# Fitting a helical minibinder to ribosomal protein bS18

The surface this binder covers on bS18, a protein of the bacterial small ribosomal subunit, is a patchwork of helices and loops, with hydrophobic side chains lying among many arginines and lysines. The 69-residue minibinder meets it with its second and third helices and the loop between them.

Target sequence: MAYAQRPKTRKRSFSRRKVCRFCADKDFKLDYKSPKLLGLFITERGKIIPRRITGNCALHQRALTTAVKRARTLALIPFTATHA

Starting binder: SRERREIRELMRFARRIMRRYPSRLSPELRRLLASILPNLRVAEEQGGFSAEDRRDAREMLRRIEAFVQ

The predicted pose of the binder on its target:
């Protein structure tokens, strides 16, 4: 028989909830015409940084992907450096 | 462990950017850095960041620092 485990401190089942910056900050827009800001979310190899690192919600992660693709098409951001 | 050591280094890096460039960090970038710290703390405690994830996070922080310099 397992003992009932005492709840660890009365935190509210705390996991520091990841907060999507784009949901919380309406001025922080994913705009393909802002390549310097979009570039913060892209690795040197051109990989878009995954949600577990950025904290973006699925909606805004898709918006980031779309904005990056548009910026690449318009030559505002370099394409991925491929090694093929 | 190496994984936890690297994550702690990333956390120090993020905090350093916030301290060293307070006038150059837009509110948006400050909030971005503030959201990265909890993600790193979870990874330090529970794992879940692969070596690739740690590399990607390091590169993101380097780009943010260059952006605000």
């Amino acid at each position: 028989m397992a003992y009932a485990q005492r709840p660890k401190t009365r935190k509210r089942s705390f996991s520091r909830r990841k907060v999507c910056r784009f949901c919380a900050d309406k001025d922080f827009k994913l705009d393909y015409k802002s390549p310097k800001l979009l570039g913060l979310f892209i690795t040197e190899r051109g990989k878009i940084i995954p949600r577990r690192i950025t904290g973006n919600c699925a909606l805004h992660q898709r918006a980031l992907t779309t904005a990056v693709k548009r910026a690449r098409t318009l030559a505002l951001i370099p394409f991925t450096a491929t090694h093929a | 462990s190496r994984e936890r050591r690297e994550i702690r280094e990333l956390m120090r890096f993020a905090r350093r950017i916030m301290r060293r460039y307070p006038s150059r960090l837009s509110p948006e970038l400050r909030r971005l850095l503030a959201s990265i710290l909890p993600n790193l703390r979870v990874a330090e405690e529970q794992g879940g960041f692969s070596a690739e994830d740690r590399r990607d996070a390091r590169e993101m922080l380097r780009r943010i620092e260059a952006f605000v310099q």

All structures and binding outcomes here are computed predictions, with no laboratory measurement behind them. Each design makes substitutions in the working design, the best binder so far, and replaces it only if predicted affinity rises.

## Helix 2 beside target D25

Q: What does E28->G do in helix 2?

A: Predicted affinity stays about level. Binder E28 rests against target F28 but sits near the like-charged target D25. Glycine hardly reaches either, so relief from repulsion may offset the lost packing.

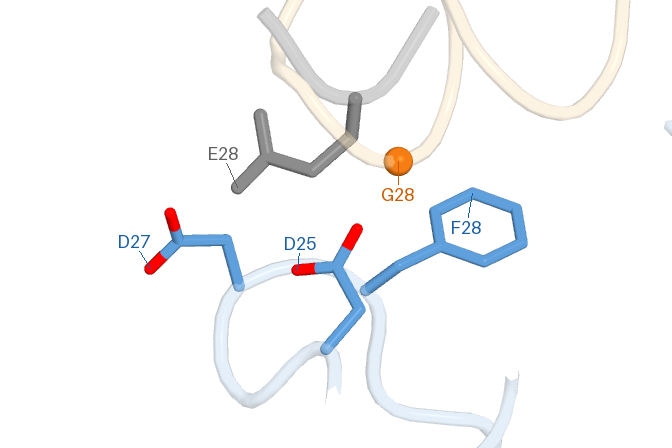
E28->G beside target D25, D27 and F28, with the old side chain gray, the new one orange and target residues blue. Dashes in these pictures mark polar contacts in a single prediction; a bond that most other predictions lack is treated as absent in the text.

Q: How does R31->K fare, a turn along the helix?

A: There is little change in predicted affinity. Lysine preserves the salt bridge to target D25 and the packing against target R21, and its backbone hydrogen bonds to that arginine. The two positive side chains appear interchangeable here.

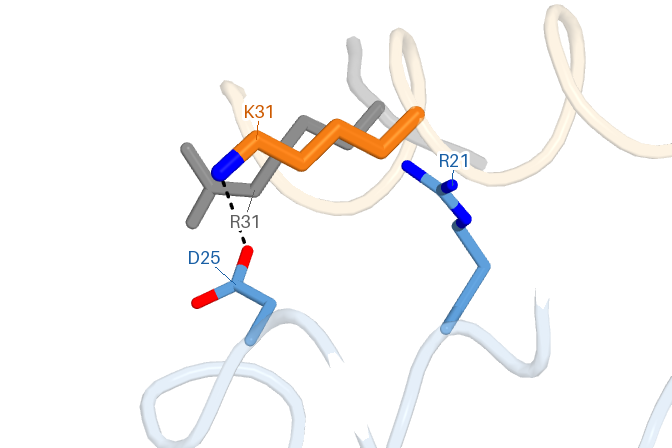
R31->K with target R21 and D25.

## Helix 3 and the target's charged residues

Q: What follows from D56->N in helix 3?

A: Predicted affinity falls. Binder D56 lies against target T43 and forms a salt bridge with target K47, whereas the asparagine design cannot be placed reliably. Asparagine is similar in size but neutral, which suggests that the charge matters.

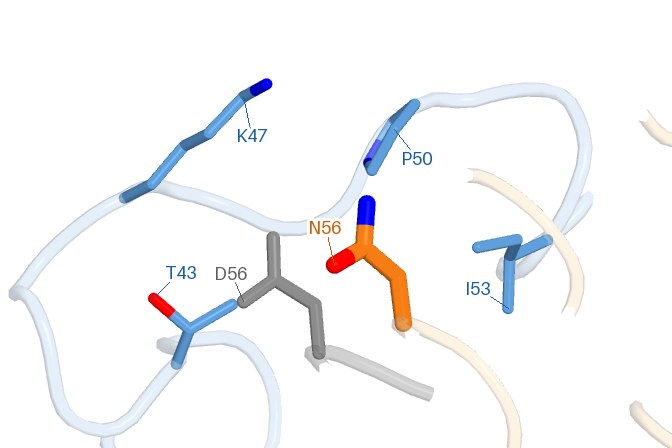
D56->N among target T43, K47, P50 and I53.

Q: And E52->K, a turn earlier?

A: This lowers predicted affinity. Binder E52 also pairs with target K47, and reversing its charge leaves the binding arrangement uncertain. An attraction has plausibly become a repulsion.

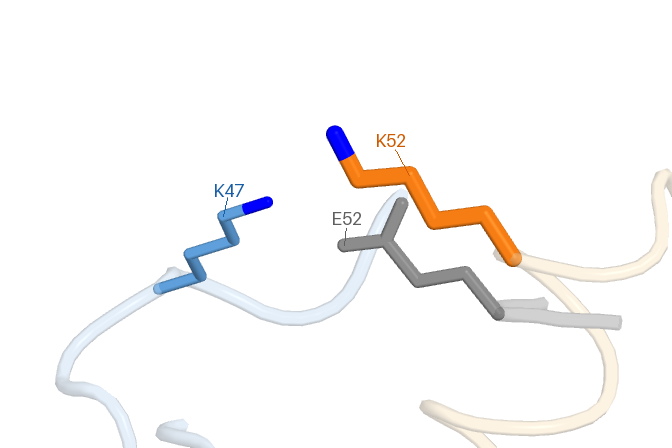
E52->K next to target K47.

Q: What happens with R41->P in helix 2, G48->D in the loop and R63->L in helix 3?

A: Predicted affinity falls, and no dependable pose emerges. Beforehand, binder R41 sits near target R16, binder G48 grazes target R52, and binder R63 hydrogen bonds to the backbone of target I42. Proline can disrupt a helix and leucine's side chain cannot hydrogen bond, but the effects cannot be separated.

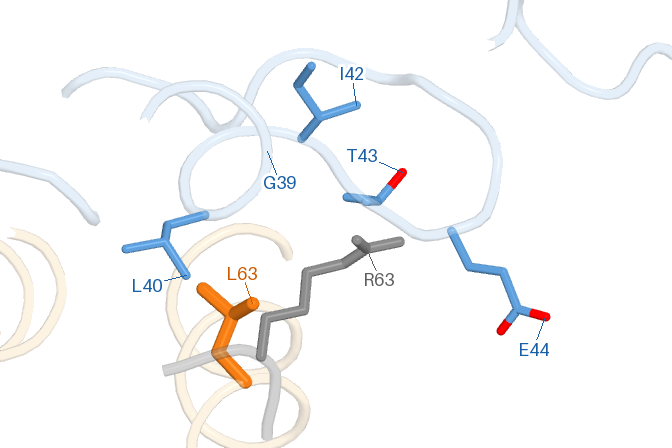
R63->L, laid onto the earlier design's pose, with target G39, L40, I42, T43 and E44.

Q: What about S35->D and I36->H in helix 2, with D53->I in helix 3?

A: Together they lower predicted affinity. Binder S35 and I36 only brush the target, while binder D53 makes a salt bridge with target R52. Losing that pair is a possible cause, though the new complex is too uncertain to show it.

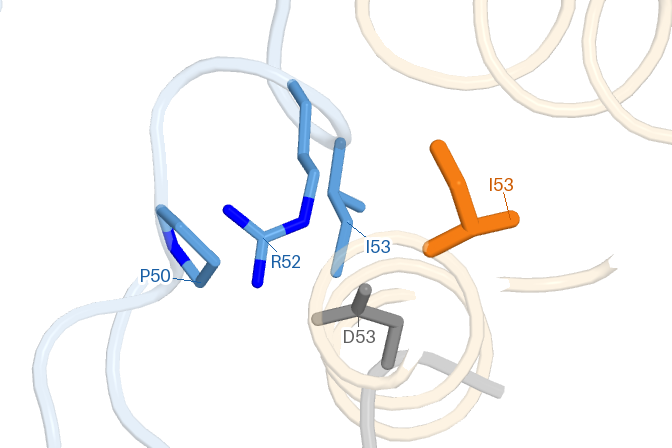
D53->I, laid onto the earlier design's pose, near target P50, R52 and I53.

## Helix 2 and the connecting loop

Q: What comes of E28->F in helix 2?

A: Predicted affinity rises, and this becomes the working design. An acid close to target D25 gives way to a ring nestled against target F22, F28 and F41. Since removing the acid with glycine makes little difference, the added aromatic packing is the likely benefit.

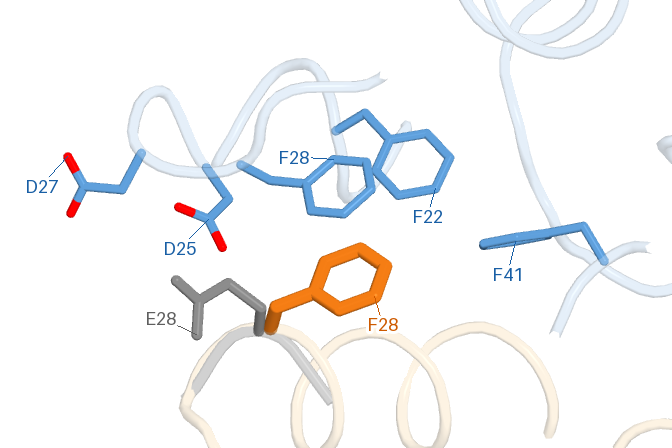
E28->F with target F22, D25, D27, F28 and F41.

Q: Does F49->Y in the loop make a difference?

A: Predicted affinity holds steady, so binder F49 stays. Both rings lie against target R52 and I53, and tyrosine adds a hydrogen bond to the backbone of that arginine. Such a bond may only repay the cost of taking a hydroxyl out of water.

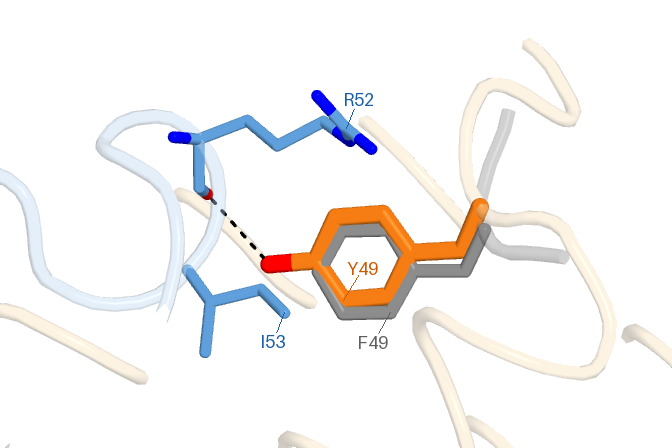
F49->Y beside target R52 and I53.

Q: Back in helix 2, how does R31->G fare?

A: It raises predicted affinity and is kept. The salt bridge to target D25 disappears and glycine only skims target R21, but binder F28 and L32 now pack against that arginine. Removing a long positive side chain, which lysine does not accomplish, may let target R21 settle closer.

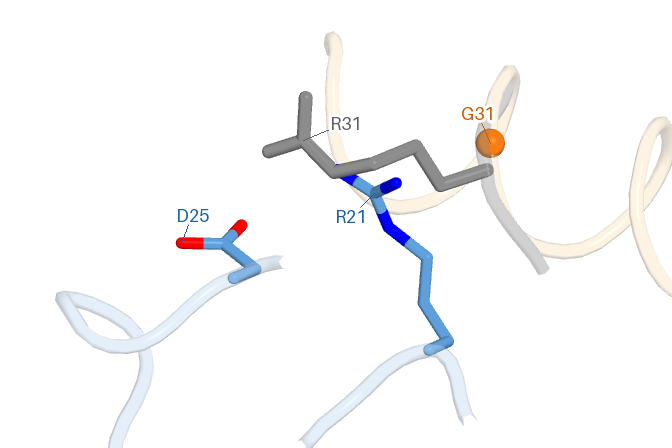
R31->G with target R21 and D25.

Q: What does L32->Y do next door?

A: Predicted affinity falls. Tyrosine retains leucine's contacts with target R21 and F41 and hydrogen bonds to the backbone of target T54. However, binder F28 loses target F41, and binder N39 and A57 lose contacts with target I53. The larger ring seems to unsettle its neighbors in this setting.

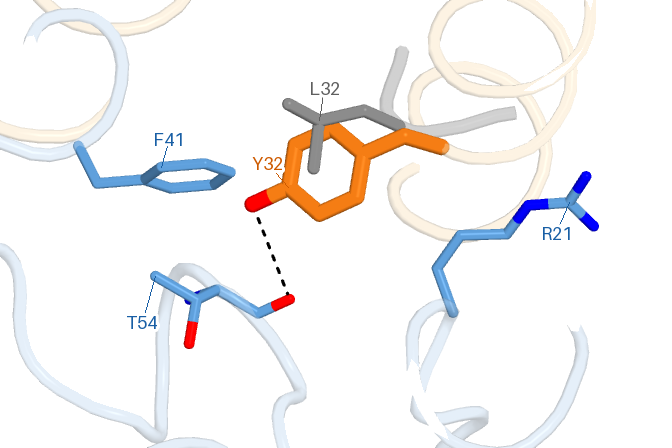
L32->Y among target R21, F41 and T54.

## Along helices 2 and 3

Q: How do S35->N in helix 2 and E52->D in helix 3 work together?

A: The pair brings predicted affinity down. Like serine, asparagine touches target V19, and it adds a hydrogen bond to that backbone and contact with target K18. The shorter acid at binder position 52 loses salt bridges to target R45 and K47. Neither substitution is tested alone, so the cause stays open.

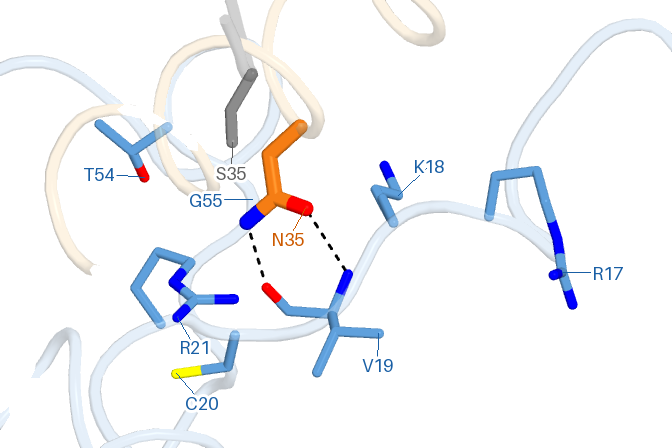
S35->N near target K18, V19, R21 and T54.

Q: What is the effect of F67->Y, near the end of helix 3?

A: Predicted affinity is essentially unchanged, and the working design stands. Either ring rests on target K36 and L40, so the hydroxyl appears to add little.

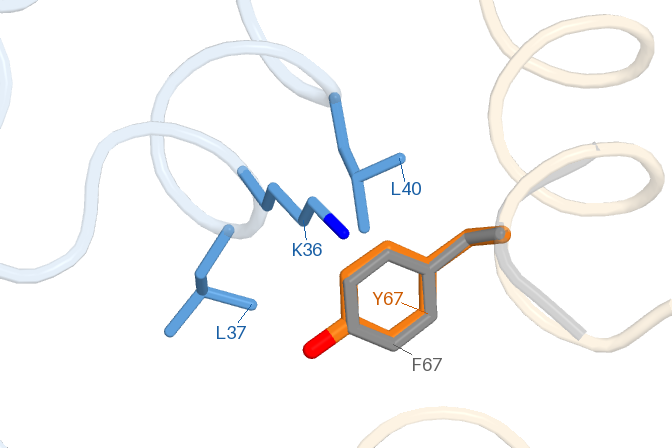
F67->Y with target K36, L37 and L40, the old binder laid onto the new pose.

Q: What if helix 3 takes both E52->D and R63->H?

A: The design is about even in predicted affinity and is set aside. Binder D52 has no lasting contact where glutamate makes salt bridges. Histidine keeps arginine's hydrogen bond to the backbone of target I42, adds one to target G39 and touches target L40. Gains and losses may cancel.

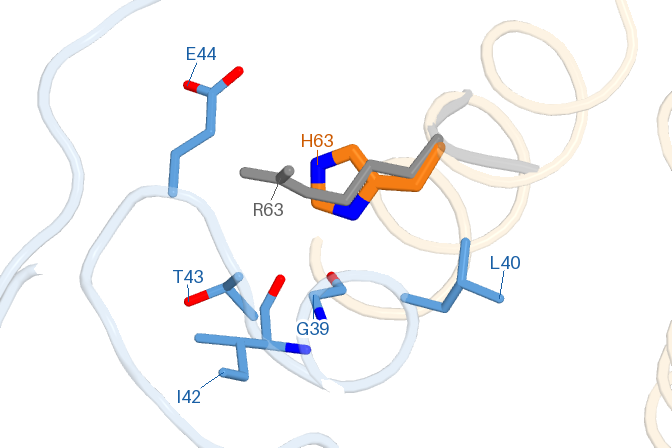
R63->H near target G39, L40 and I42, the old binder laid onto the new pose.

Q: Where do P27->R in helix 2 and R55->Y in helix 3 lead?

A: Predicted affinity barely moves, and neither is kept. Binder position 27 has only glancing contact before and after. Tyrosine removes a positive charge near target R45 but scarcely reaches target E44. Both positions appear peripheral.

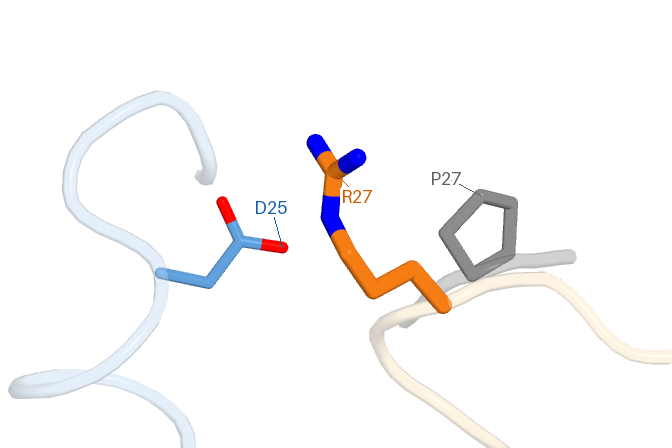
P27->R beside target D25.

Q: What results from pairing S35->D with F67->Y?

A: Predicted affinity rises, and both enter the working design. Aspartate keeps serine's contact with target V19 and adds a salt bridge to target R21, while the ring at binder position 67 stays on target K36 and L40. F67->Y alone is neutral, so the aspartate probably supplies the gain. Its earlier appearance, alongside I36->H and D53->I, shows how a combination can hide a useful substitution.

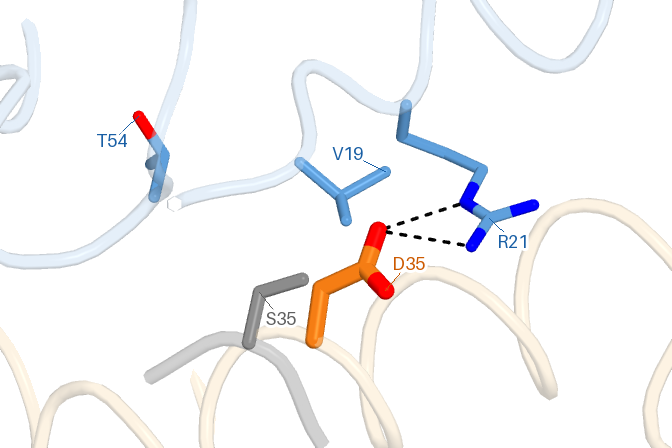
S35->D with target V19, R21 and T54.

## The middle of the interface and its flanks

Q: What happens when L32->Y and N39->Q in helix 2 join M60->F in helix 3?

A: Predicted affinity rises, and all three are carried forward. Binder Y32 extends leucine's contacts to target T54 and N56, hydrogen bonding to the latter. Binder Q39 trades asparagine's bond to the backbone of target I53 for bonds to target K18 and the backbone of target R52. Binder F60 keeps methionine's contacts with target F41, I49 and T54 and adds target I53.

No single substitution can take the credit. L32->Y alone lowers predicted affinity in an earlier working design, so it either suits these new neighbors or is outweighed by them.

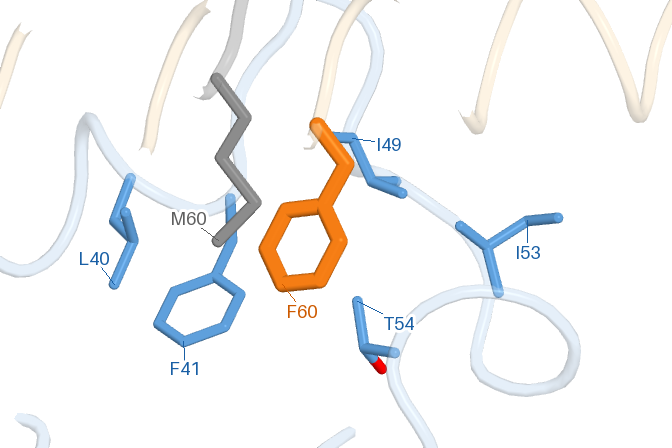
M60->F among target L40, F41, I49, I53 and T54.

Q: How do Q39->Y in helix 2 and Y67->D in helix 3 fare?

A: They lower predicted affinity. Binder Y39 lies against target K18 and R52 without glutamine's hydrogen bonds. Binder D67 still touches target L40 but loses target K36, and binder I64 slips off target L40. Either substitution could be responsible.

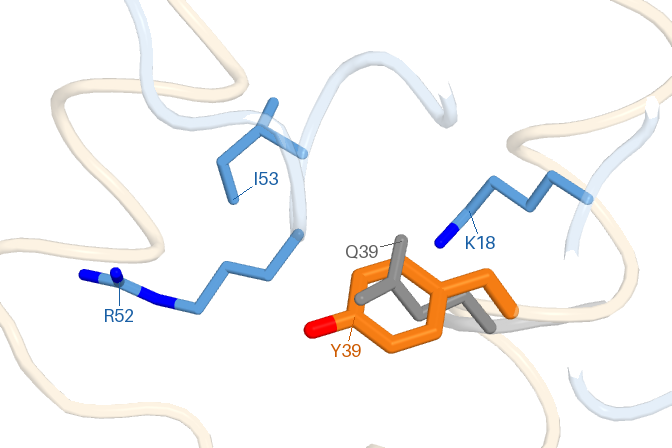
Q39->Y beside target K18, R52 and I53.

Q: What do F60->N, R63->K and I64->K do to helix 3's side of the interface?

A: Predicted affinity falls sharply, leaving no trustworthy pose. In the working design, binder F60 covers target F41, I49, I53 and T54, binder R63 and I64 lean on target L40, and R63 also bonds to the backbone of target G39. Putting polar and charged groups against this largely hydrophobic surface is probably costly, though each substitution's share is unknown.

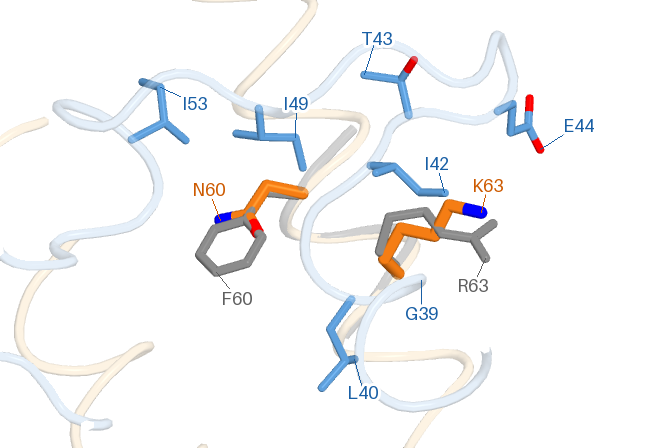
R63->K and F60->N with target G39, L40, I42, I49 and I53.

Q: What is the outcome of R41->K in helix 2 with F60->W in helix 3?

A: Predicted affinity falls. Neither residue at binder position 41 holds a stable contact, and tryptophan touches the same target residues as phenylalanine. Nearby, packing on target I53 is lost by binder D56 and gained by binder D53. The larger ring may fit less well, but the contacts offer no clear explanation.

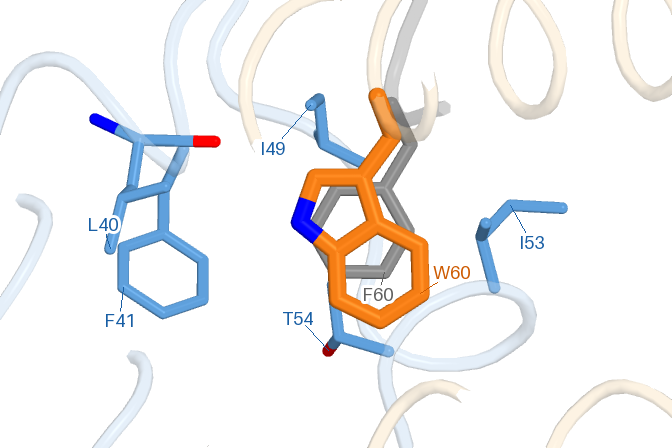
F60->W among target L40, F41, I49, I53 and T54.

## The whole interface

The best design overall carries E28->F, R31->G, L32->Y, S35->D, N39->Q, M60->F and F67->Y. Its predicted affinity is far above that of the starting binder, and its interface is modelled with confidence.

Final binder: SRERREIRELMRFARRIMRRYPSRLSPFLRGYLADILPQLRVAEEQGGFSAEDRRDAREFLRRIEAYVQ

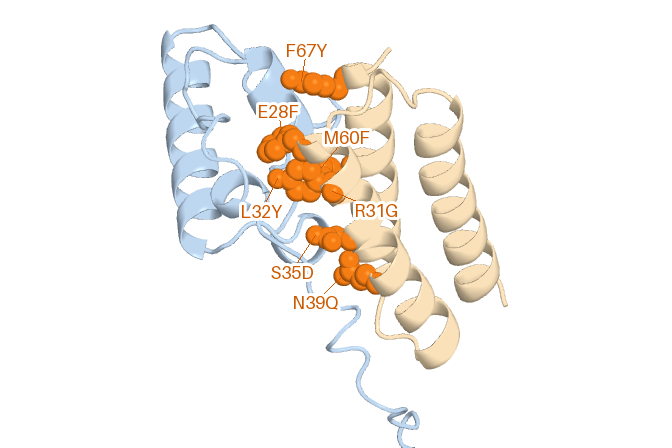
The final complex, with the target pale blue, the binder pale orange and side chains that differ from the start as orange spheres.

The predictions favor hydrophobic packing from both helices. Phenylalanine at binder position 28 meets target F22, F28 and L37, while phenylalanine at binder position 60 covers target F41, I49 and I53. Binder I64 and an aromatic ring at 67 cover target L40, and either phenylalanine or tyrosine serves at binder position 49.

Around that packing, the predictions favor acids facing the target's positive charges: binder D35 with target R21, binder E52 and D56 with target K47, and binder D53 with target R52. Glycine is preferred to a long basic side chain at binder position 31. Binder Y32 and Q39 supply hydrogen bonds, though their support comes only as a set with F60.

The modelled results argue against reversing the charge at binder position 52, neutralizing 56, or making 60 and 64 polar, and more tentatively against tryptophan at 60. An added hydrogen bond does not reliably raise predicted affinity on this surface, so each new contact should be weighed against what its neighbors lose.